# Reading the interface between a minibinder and an outer membrane protein

The surface to be covered is a largely hydrophobic stretch of β-sheet on an outer membrane protein from Gammaproteobacteria. A 77-residue minibinder lays two helices across it and pairs a strand with its edge.

Target: MVAEYLVYDSALGSDFDYATFEVDAYQYVPVNKHLTLAFAGSYSSLNTDESYLPPLAKPYINMRGVAAYKYQGDEVSTLQAQAMWHLNHRWTINAFYGVGSTAEEHNELFEDTVDAYGVGFRYQIARRYGIHVGVDVAFSEDQGTAYFQVGTGF

Starting binder: QHEEEEEKKKERIKAAVVIAAKGFAVISEVAAVADDDDDDEKIAKLLVKRFKKVIKKLEKQLGNFPFVFRVDLPPPQ

Predicted structure:
């Protein structure tokens, strides 16, 4: 579990006054030598009195299959699950599903949700550093996206 | 009307399968060549080079299907 609280203040040289809070939790469950189940949850919130902030300051749903910044809000939460099948020590195939939600002044968190799902594979390219590369293909609503990935996808 | 929506869904699935197959082929080819004393940096450069070529070819075949480079660091071990 990782939690962060960041403050941006004009007294510290920032152009904007706001604070963000983020919590991320991950759990990997090696079921056997071939199967790993992984779960990820996240929560982000933004506190500010300003009427305008730069687009990159607002939380957004960040998961495979959903375009970055497409769903933004003052509060964002995601839950994701992934099954990883280890063919050998180098090759892994995976399937994943996630759900996310945003909240702003006109709706509460989890009143509207967005889901995404996909499949992919990984190859362990770096022996010394354990770096994995691969491809994921993911879908959300009427959109499909392909990703060249470094890492597990969380 | 409804048939149009199903046809668009089928085309996205077909595109996704083609992209996955091409990506798998690239990684498999590089993995087969890279099995002895090859440096990880050399292998990574080969992968990037081959993926750029495949993406360019796929864009011609599939039109404007979105392809994204994404990094999520680090994976747990």
């Amino acid at each position: 579990m990782v939690a962060e609280y960041l403050v941006y203040d004009s007294a510290l040289g920032s152009d904007f006054d706001y604070a963000t809070f983020e919590v991320d939790a991950y759990q990997y469950v090696p079921v056997n030598k071939h199967l790993t189940l992984a779960f990820a949850g996240s929560y982000s919130s933004l506190n500010t009195d300003e009427s305008y902030l730069p687009p990159l300051a607002k939380p957004y749903i960040n998961m495979r299959g959903v375009a970055a910044y497409k769903y933004q809000g003052d509060e964002v939460s995601t839950l994701q699950a992934q099954a990883m099948w280890h063919l050998n020590h180098r090759w892994t195939i995976n399937a994943f599903y996630g759900v996310g939600s945003t909240a702003e002044e006109h709706n509460e968190l989890f009143e509207d949700t967005v889901d995404a799902y996909g499949v992919g594979f990984r190859y362990q390219i770096a022996r010394r550093y354990g770096i994995h590369v691969g491809v994921d293909v993911a879908f959300s609503e009427d959109q499909g996206t392909a990703y060249f990935q470094v890492g597990t996808g969380f | 009307q409804h048939e149009e929506e199903e046809e668009k869904k089928k085309e996205r699935i077909k595109a996704a399968v083609v992209i996955a197959a091409k990506g798998f082929a690239v990684i498999s080819e590089v993995a087969a060549v890279a099995d002895d004393d090859d440096d990880d940096e050399k292998i990574a450069k080969l992968l990037v080079k081959r993926f750029k070529k495949v993406i360019k070819k796929l864009e011609k075949q599939l039109g404007n299907f979105p392809f994204v480079f994404r990094v999520d660091l680090p994976p747990p071990q």

All structures and effects here are computational predictions, judged at the interface rather than measured. Each step mutates the reference, the best design so far. Mutated residues are the binder's, and the partners they touch are the target's.

## 1. D35→N + L47→Y

Q: Loop residue D35 has no steady partner, and L47 in helix 2 touches I125. Is D35→N + L47→Y predicted to bind less well than the reference?

A: No, comparable binding is predicted, so the reference stays. Y47 reaches both I125 and V133, while the binder's P66 loses its backbone hydrogen bond to A146.

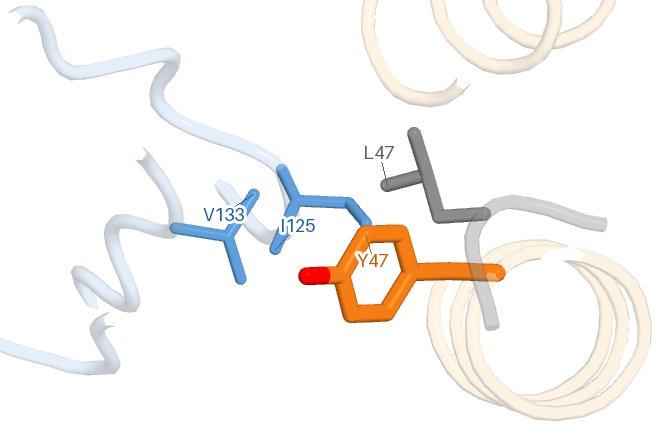
L47→Y beside target I125 and V133, with old side chains gray, new ones orange and target residues blue. Each close-up shows one of several predicted models, with close polar atoms joined by dashes; the text goes by what most predictions agree on, which may be fewer bonds.

## 2. I43→E

Q: I43 in helix 2 rests against I125. Is predicted binding lower or higher after I43→E?

A: Lower. The variant cannot be placed reliably, probably because a carboxylate suits a hydrocarbon neighbor poorly.

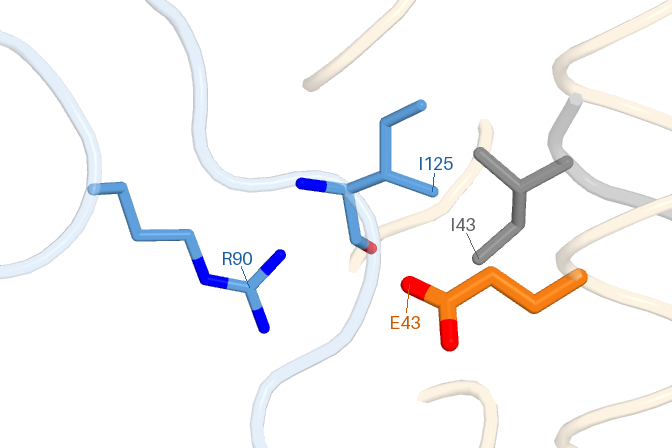
I43→E with target R90 and I125.

## 3. F24→T

Q: F24 in helix 1 lies against W91 and F121. True or false: F24→T would boost predicted affinity.

A: False; predicted affinity falls, and the pose is uncertain. Threonine is probably too small to cover these aromatic rings.

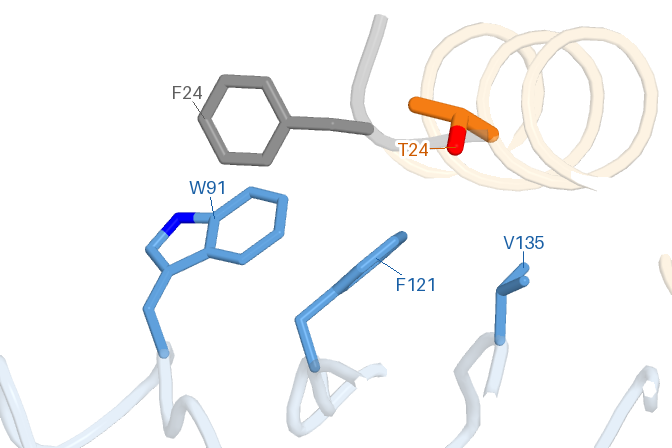
F24→T with target W91, F121 and V135.

## 4. F51→D + P76→I

Q: F51 in helix 2 contacts V135 and F148; P76 in the tail has no steady partner. Is F51→D + P76→I expected to bind less well than the reference?

A: Yes, weaker binding is predicted, with no dependable pose. A charge on the hydrophobic patch is the likelier cause, though neither mutation is tested alone.

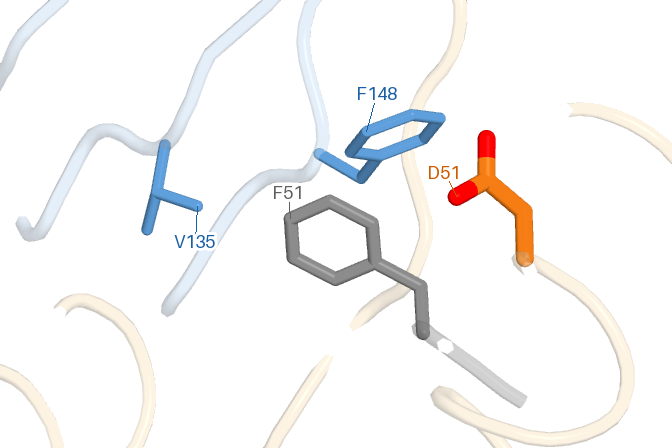
F51→D overlaid near target V135 and F148.

## 5. D35→W + D72→V

Q: D35 lacks a partner, while strand residue D72 makes a backbone hydrogen bond with V150 and touches G153 and F154. Is predicted binding lower or higher after D35→W + D72→V?

A: Neither, so the reference stays. The pose is too uncertain for contacts to explain the tie.

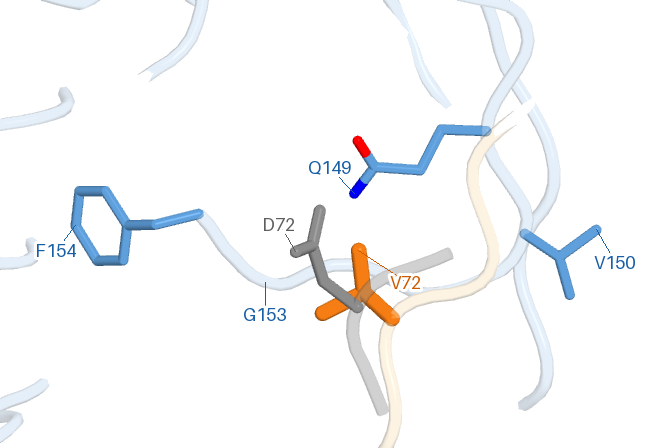
D72→V with target Q149, V150, G153 and F154.

## 6. D72→N

Q: Consider D72 alone, beside V150, G153 and F154. True or false: D72→N would boost predicted affinity.

A: False; it stays level in the model, and the mutation is not kept. N72 retains those contacts and adds a hydrogen bond to Q149, but the binder's R70 now sits close to the target's like-charged R64.

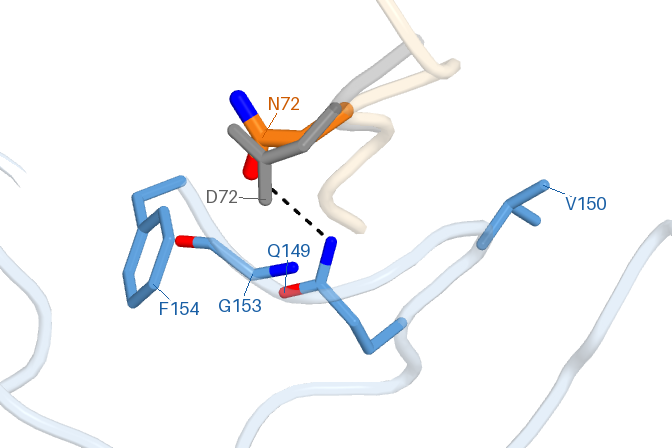
D72→N with target Q149, V150, G153 and F154.

## 7. A20→P + S28→V

Q: In helix 1, A20 grazes F121 and V137, and S28 grazes W91. Would one anticipate a drop in predicted binding from A20→P + S28→V?

A: Yes, it is expected to weaken, and placement becomes unreliable. Proline may disrupt the helix, although valine could contribute.

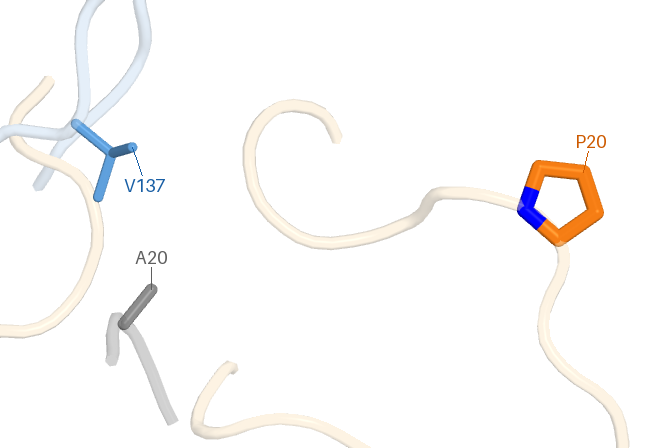
A20→P overlaid near target V137.

## 8. L47→Q + F51→Y

Q: L47 covers I125, and F51 covers V135 and F148. Is predicted binding lower or higher after L47→Q + F51→Y?

A: Lower, with no trustworthy pose. Both mutations bring polar groups to a greasy surface, and either could be responsible.

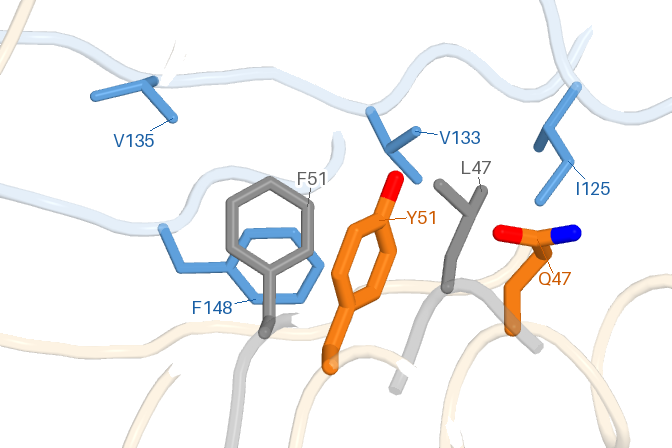
L47→Q + F51→Y overlaid near target I125, V133, V135 and F148.

## 9. R70→E + D72→N

Q: Strand residue R70 touches R64, Y147 and Q149 and hydrogen-bonds to the backbone of F148, V150 and G153; D72 pairs with V150. True or false: R70→E + D72→N would boost predicted affinity.

A: True; predicted affinity rises greatly, and this becomes the reference. The binder shifts: E70 pairs with A146 and F148 and touches T145 and Y147, while N72 pairs with F148 and V150 and hydrogen-bonds to Q149. Since D72→N alone changes little, R70→E appears decisive, perhaps with help from N72. Relief of repulsion from the target's R64 is a plausible reason.

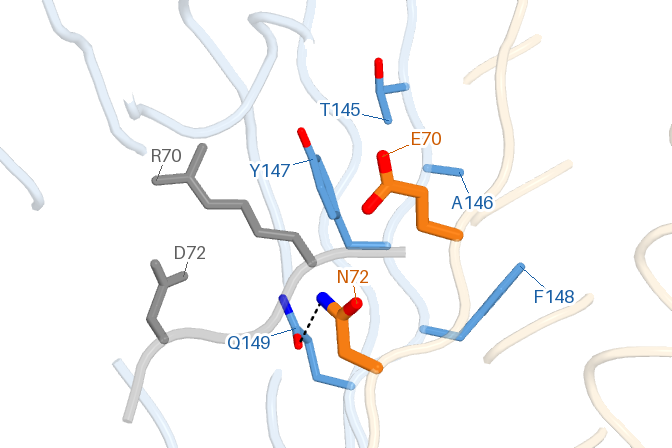
R70→E + D72→N overlaid near target T145 through Q149.

## 10. L47→V + F51→T

Q: L47 now contacts V133 and V150, and F51 touches both plus F148. Is L47→V + F51→T expected to bind less well than the reference?

A: Yes, far weaker binding is predicted, and the pose is unresolved. These short, β-branched residues probably cover less surface and suit the helix less well.

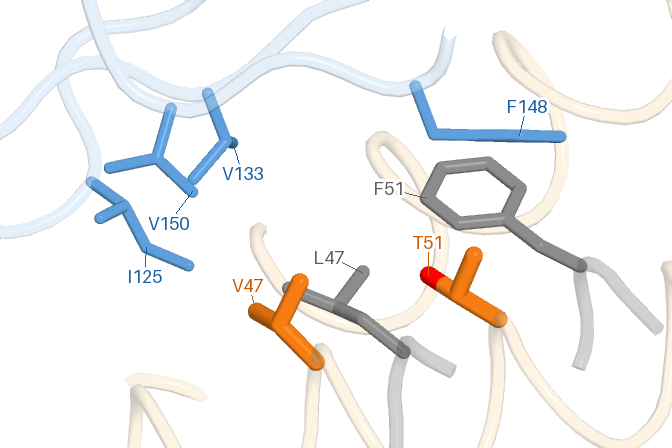
L47→V + F51→T with target I125, V133, F148 and V150.

## 11. D36→S

Q: Loop residue D36 forms a salt bridge with R127. Is predicted binding lower or higher after D36→S?

A: Much lower, with no reliable placement. Serine is uncharged, so the lost bridge is the likely cost.

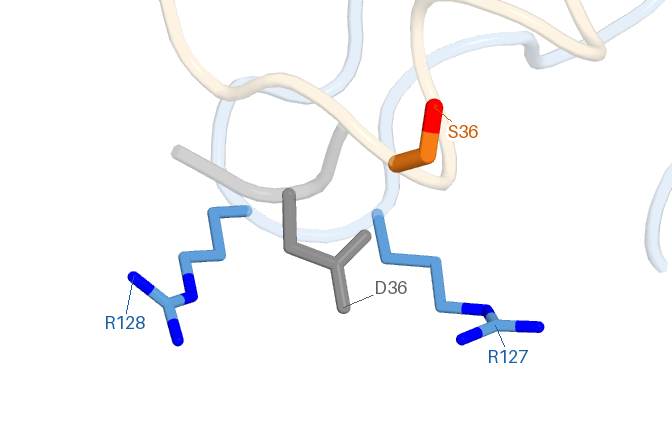
D36→S overlaid near target R127 and R128.

## 12. I55→K + P74→V

Q: I55 in helix 2 leans on F148, and P74 in the tail on V150 and G151. True or false: I55→K + P74→V would boost predicted affinity.

A: False; modelled affinity drops. K55 only brushes F148, and V74 has no steady partner. Either loss of nonpolar contact could matter.

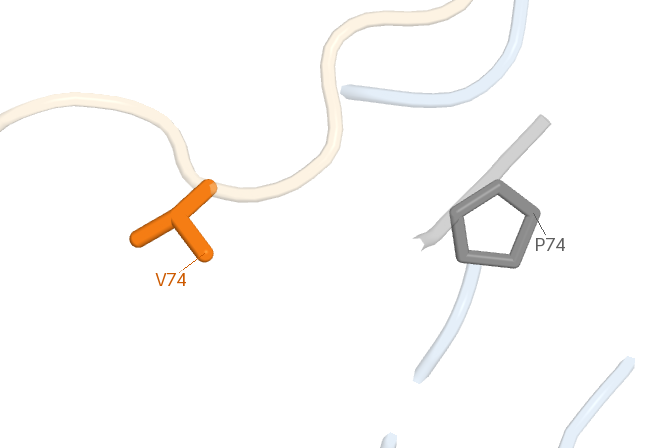
P74→V in overlay, with no target residue near enough to draw.

## 13. D39→T + A44→L

Q: Loop residue D39 has no steady partner, and A44 in helix 2 skims I131 and V150. Would one anticipate a drop in predicted binding from D39→T + A44→L?

A: Yes, it is predicted to weaken. T39 finds no partner, and L44 only skims I125 and V133. The binder moves and its I55 leaves F148, so the added bulk may displace the helix.

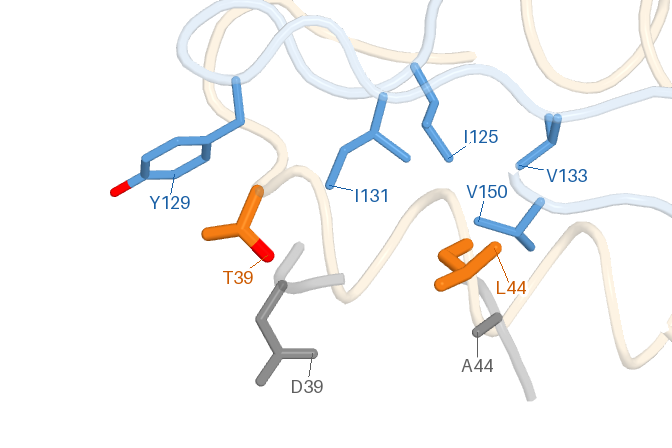
D39→T + A44→L with target I125, Y129, I131, V133 and V150.

## 14. D40→V

Q: D40, early in helix 2, touches Y129 and I131. Is predicted binding lower or higher after D40→V?

A: Much lower. V40 keeps both partners, so local contacts do not explain it. The pose shifts, however: the binder's P66 loses its backbone bond to G144, and its F67 leaves V137 and F139.

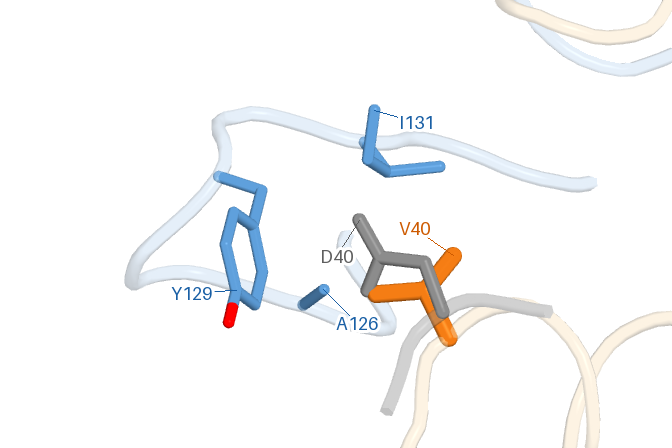
D40→V with target A126, Y129 and I131.

## 15. P66→N

Q: P66 begins the binder's strand, with a backbone hydrogen bond to G144. True or false: P66→N would boost predicted affinity.

A: True; computed affinity goes up, giving a new reference. The pose shifts, and N66 pairs with both G144 and A146 while touching T145. Asparagine has the backbone NH that proline lacks, which probably improves strand pairing.

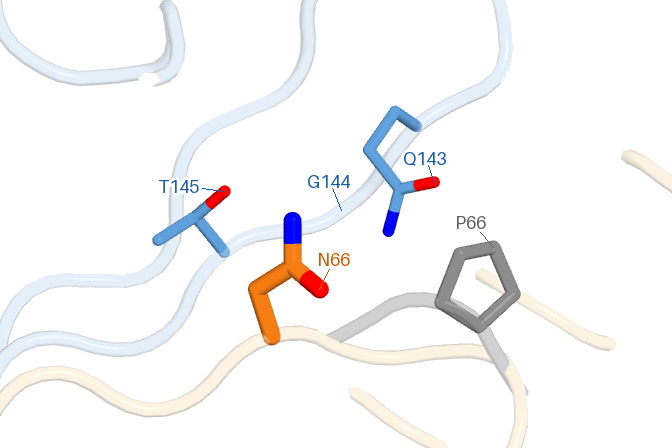
P66→N overlaid near target Q143, G144 and T145.

## 16. A20→L + L47→Y

Q: A20 just reaches F121, and L47 contacts I125 and V133. Is A20→L + L47→Y expected to bind less well than the reference?

A: No; better binding is predicted, and both mutations are carried forward. L20 settles against F121 and V137, while Y47 keeps leucine's partners. The new packing at position 20 is the likelier benefit, but it is not tested separately.

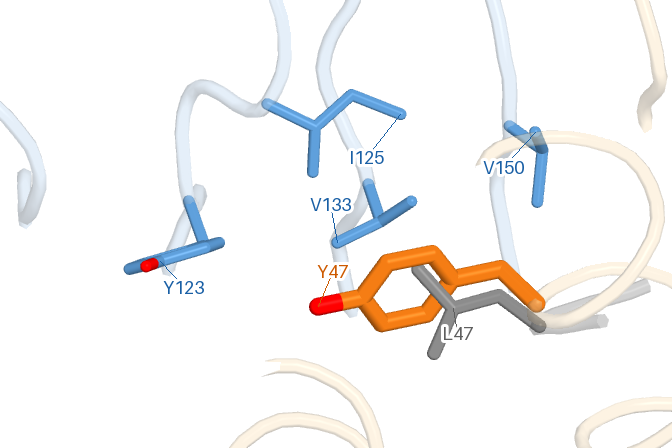
L47→Y with target Y123, I125, V133 and V150.

## 17. I13→H + F65→M

Q: I13 in helix 1 has no steady partner; loop residue F65 covers V137, F139 and G144 through A146. Is predicted binding lower or higher after I13→H + F65→M?

A: Neither, so the reference stands. H13 hydrogen-bonds to Y117 and touches F139, while M65 gives up V137 and A146. Gain and loss may cancel.

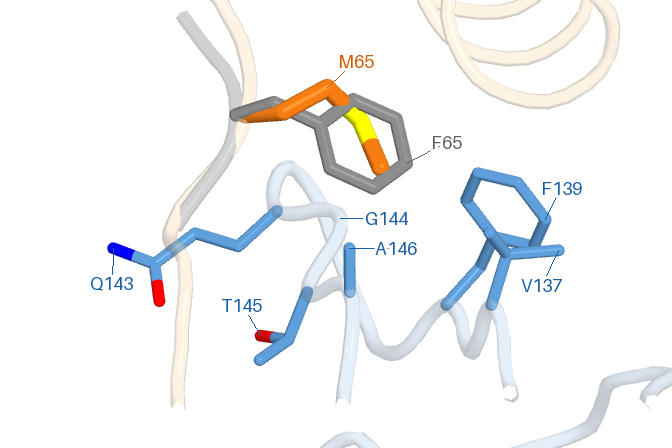
F65→M with target V137, F139 and Q143 through A146.

## What this target wants

The best design comes from step 16 and carries A20→L + L47→Y + P66→N + R70→E + D72→N. Its interface is modelled with confidence, and its predicted binding far exceeds the start's.

Final binder: QHEEEEEKKKERIKAAVVILAKGFAVISEVAAVADDDDDDEKIAKLYVKRFKKVIKKLEKQLGNFNFVFEVNLPPPQ

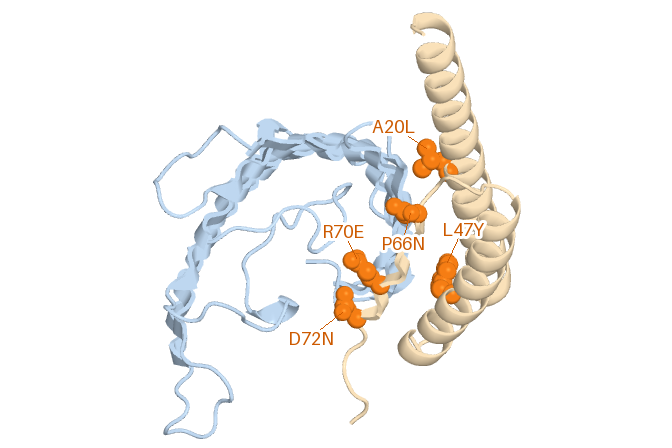
The final complex, target pale blue and binder pale orange, with mutated side chains as orange spheres.

The predictions favor large nonpolar side chains on the sheet. The binder's L20, F24 and I27 cover the target's patch around W91 and F121, while its Y47, F51 and I55 span the target's I125, V133, F148 and V150.

They also favor continuous backbone pairing from binder positions 66 to 72 along the target's G144 to T152. Asparagine outdoes proline at 66, and glutamate outdoes arginine at 70 when accompanied by N72. In the final pose, E70 pairs with F148 and V150 and hydrogen-bonds to Q149.

At the rim, they favor keeping the binder's D36 and D40, although the D36 salt bridge is not among the final contacts. They disfavor charged or shrunken side chains on the hydrophobic face, proline within helix 1, and positive charge near the target's R64.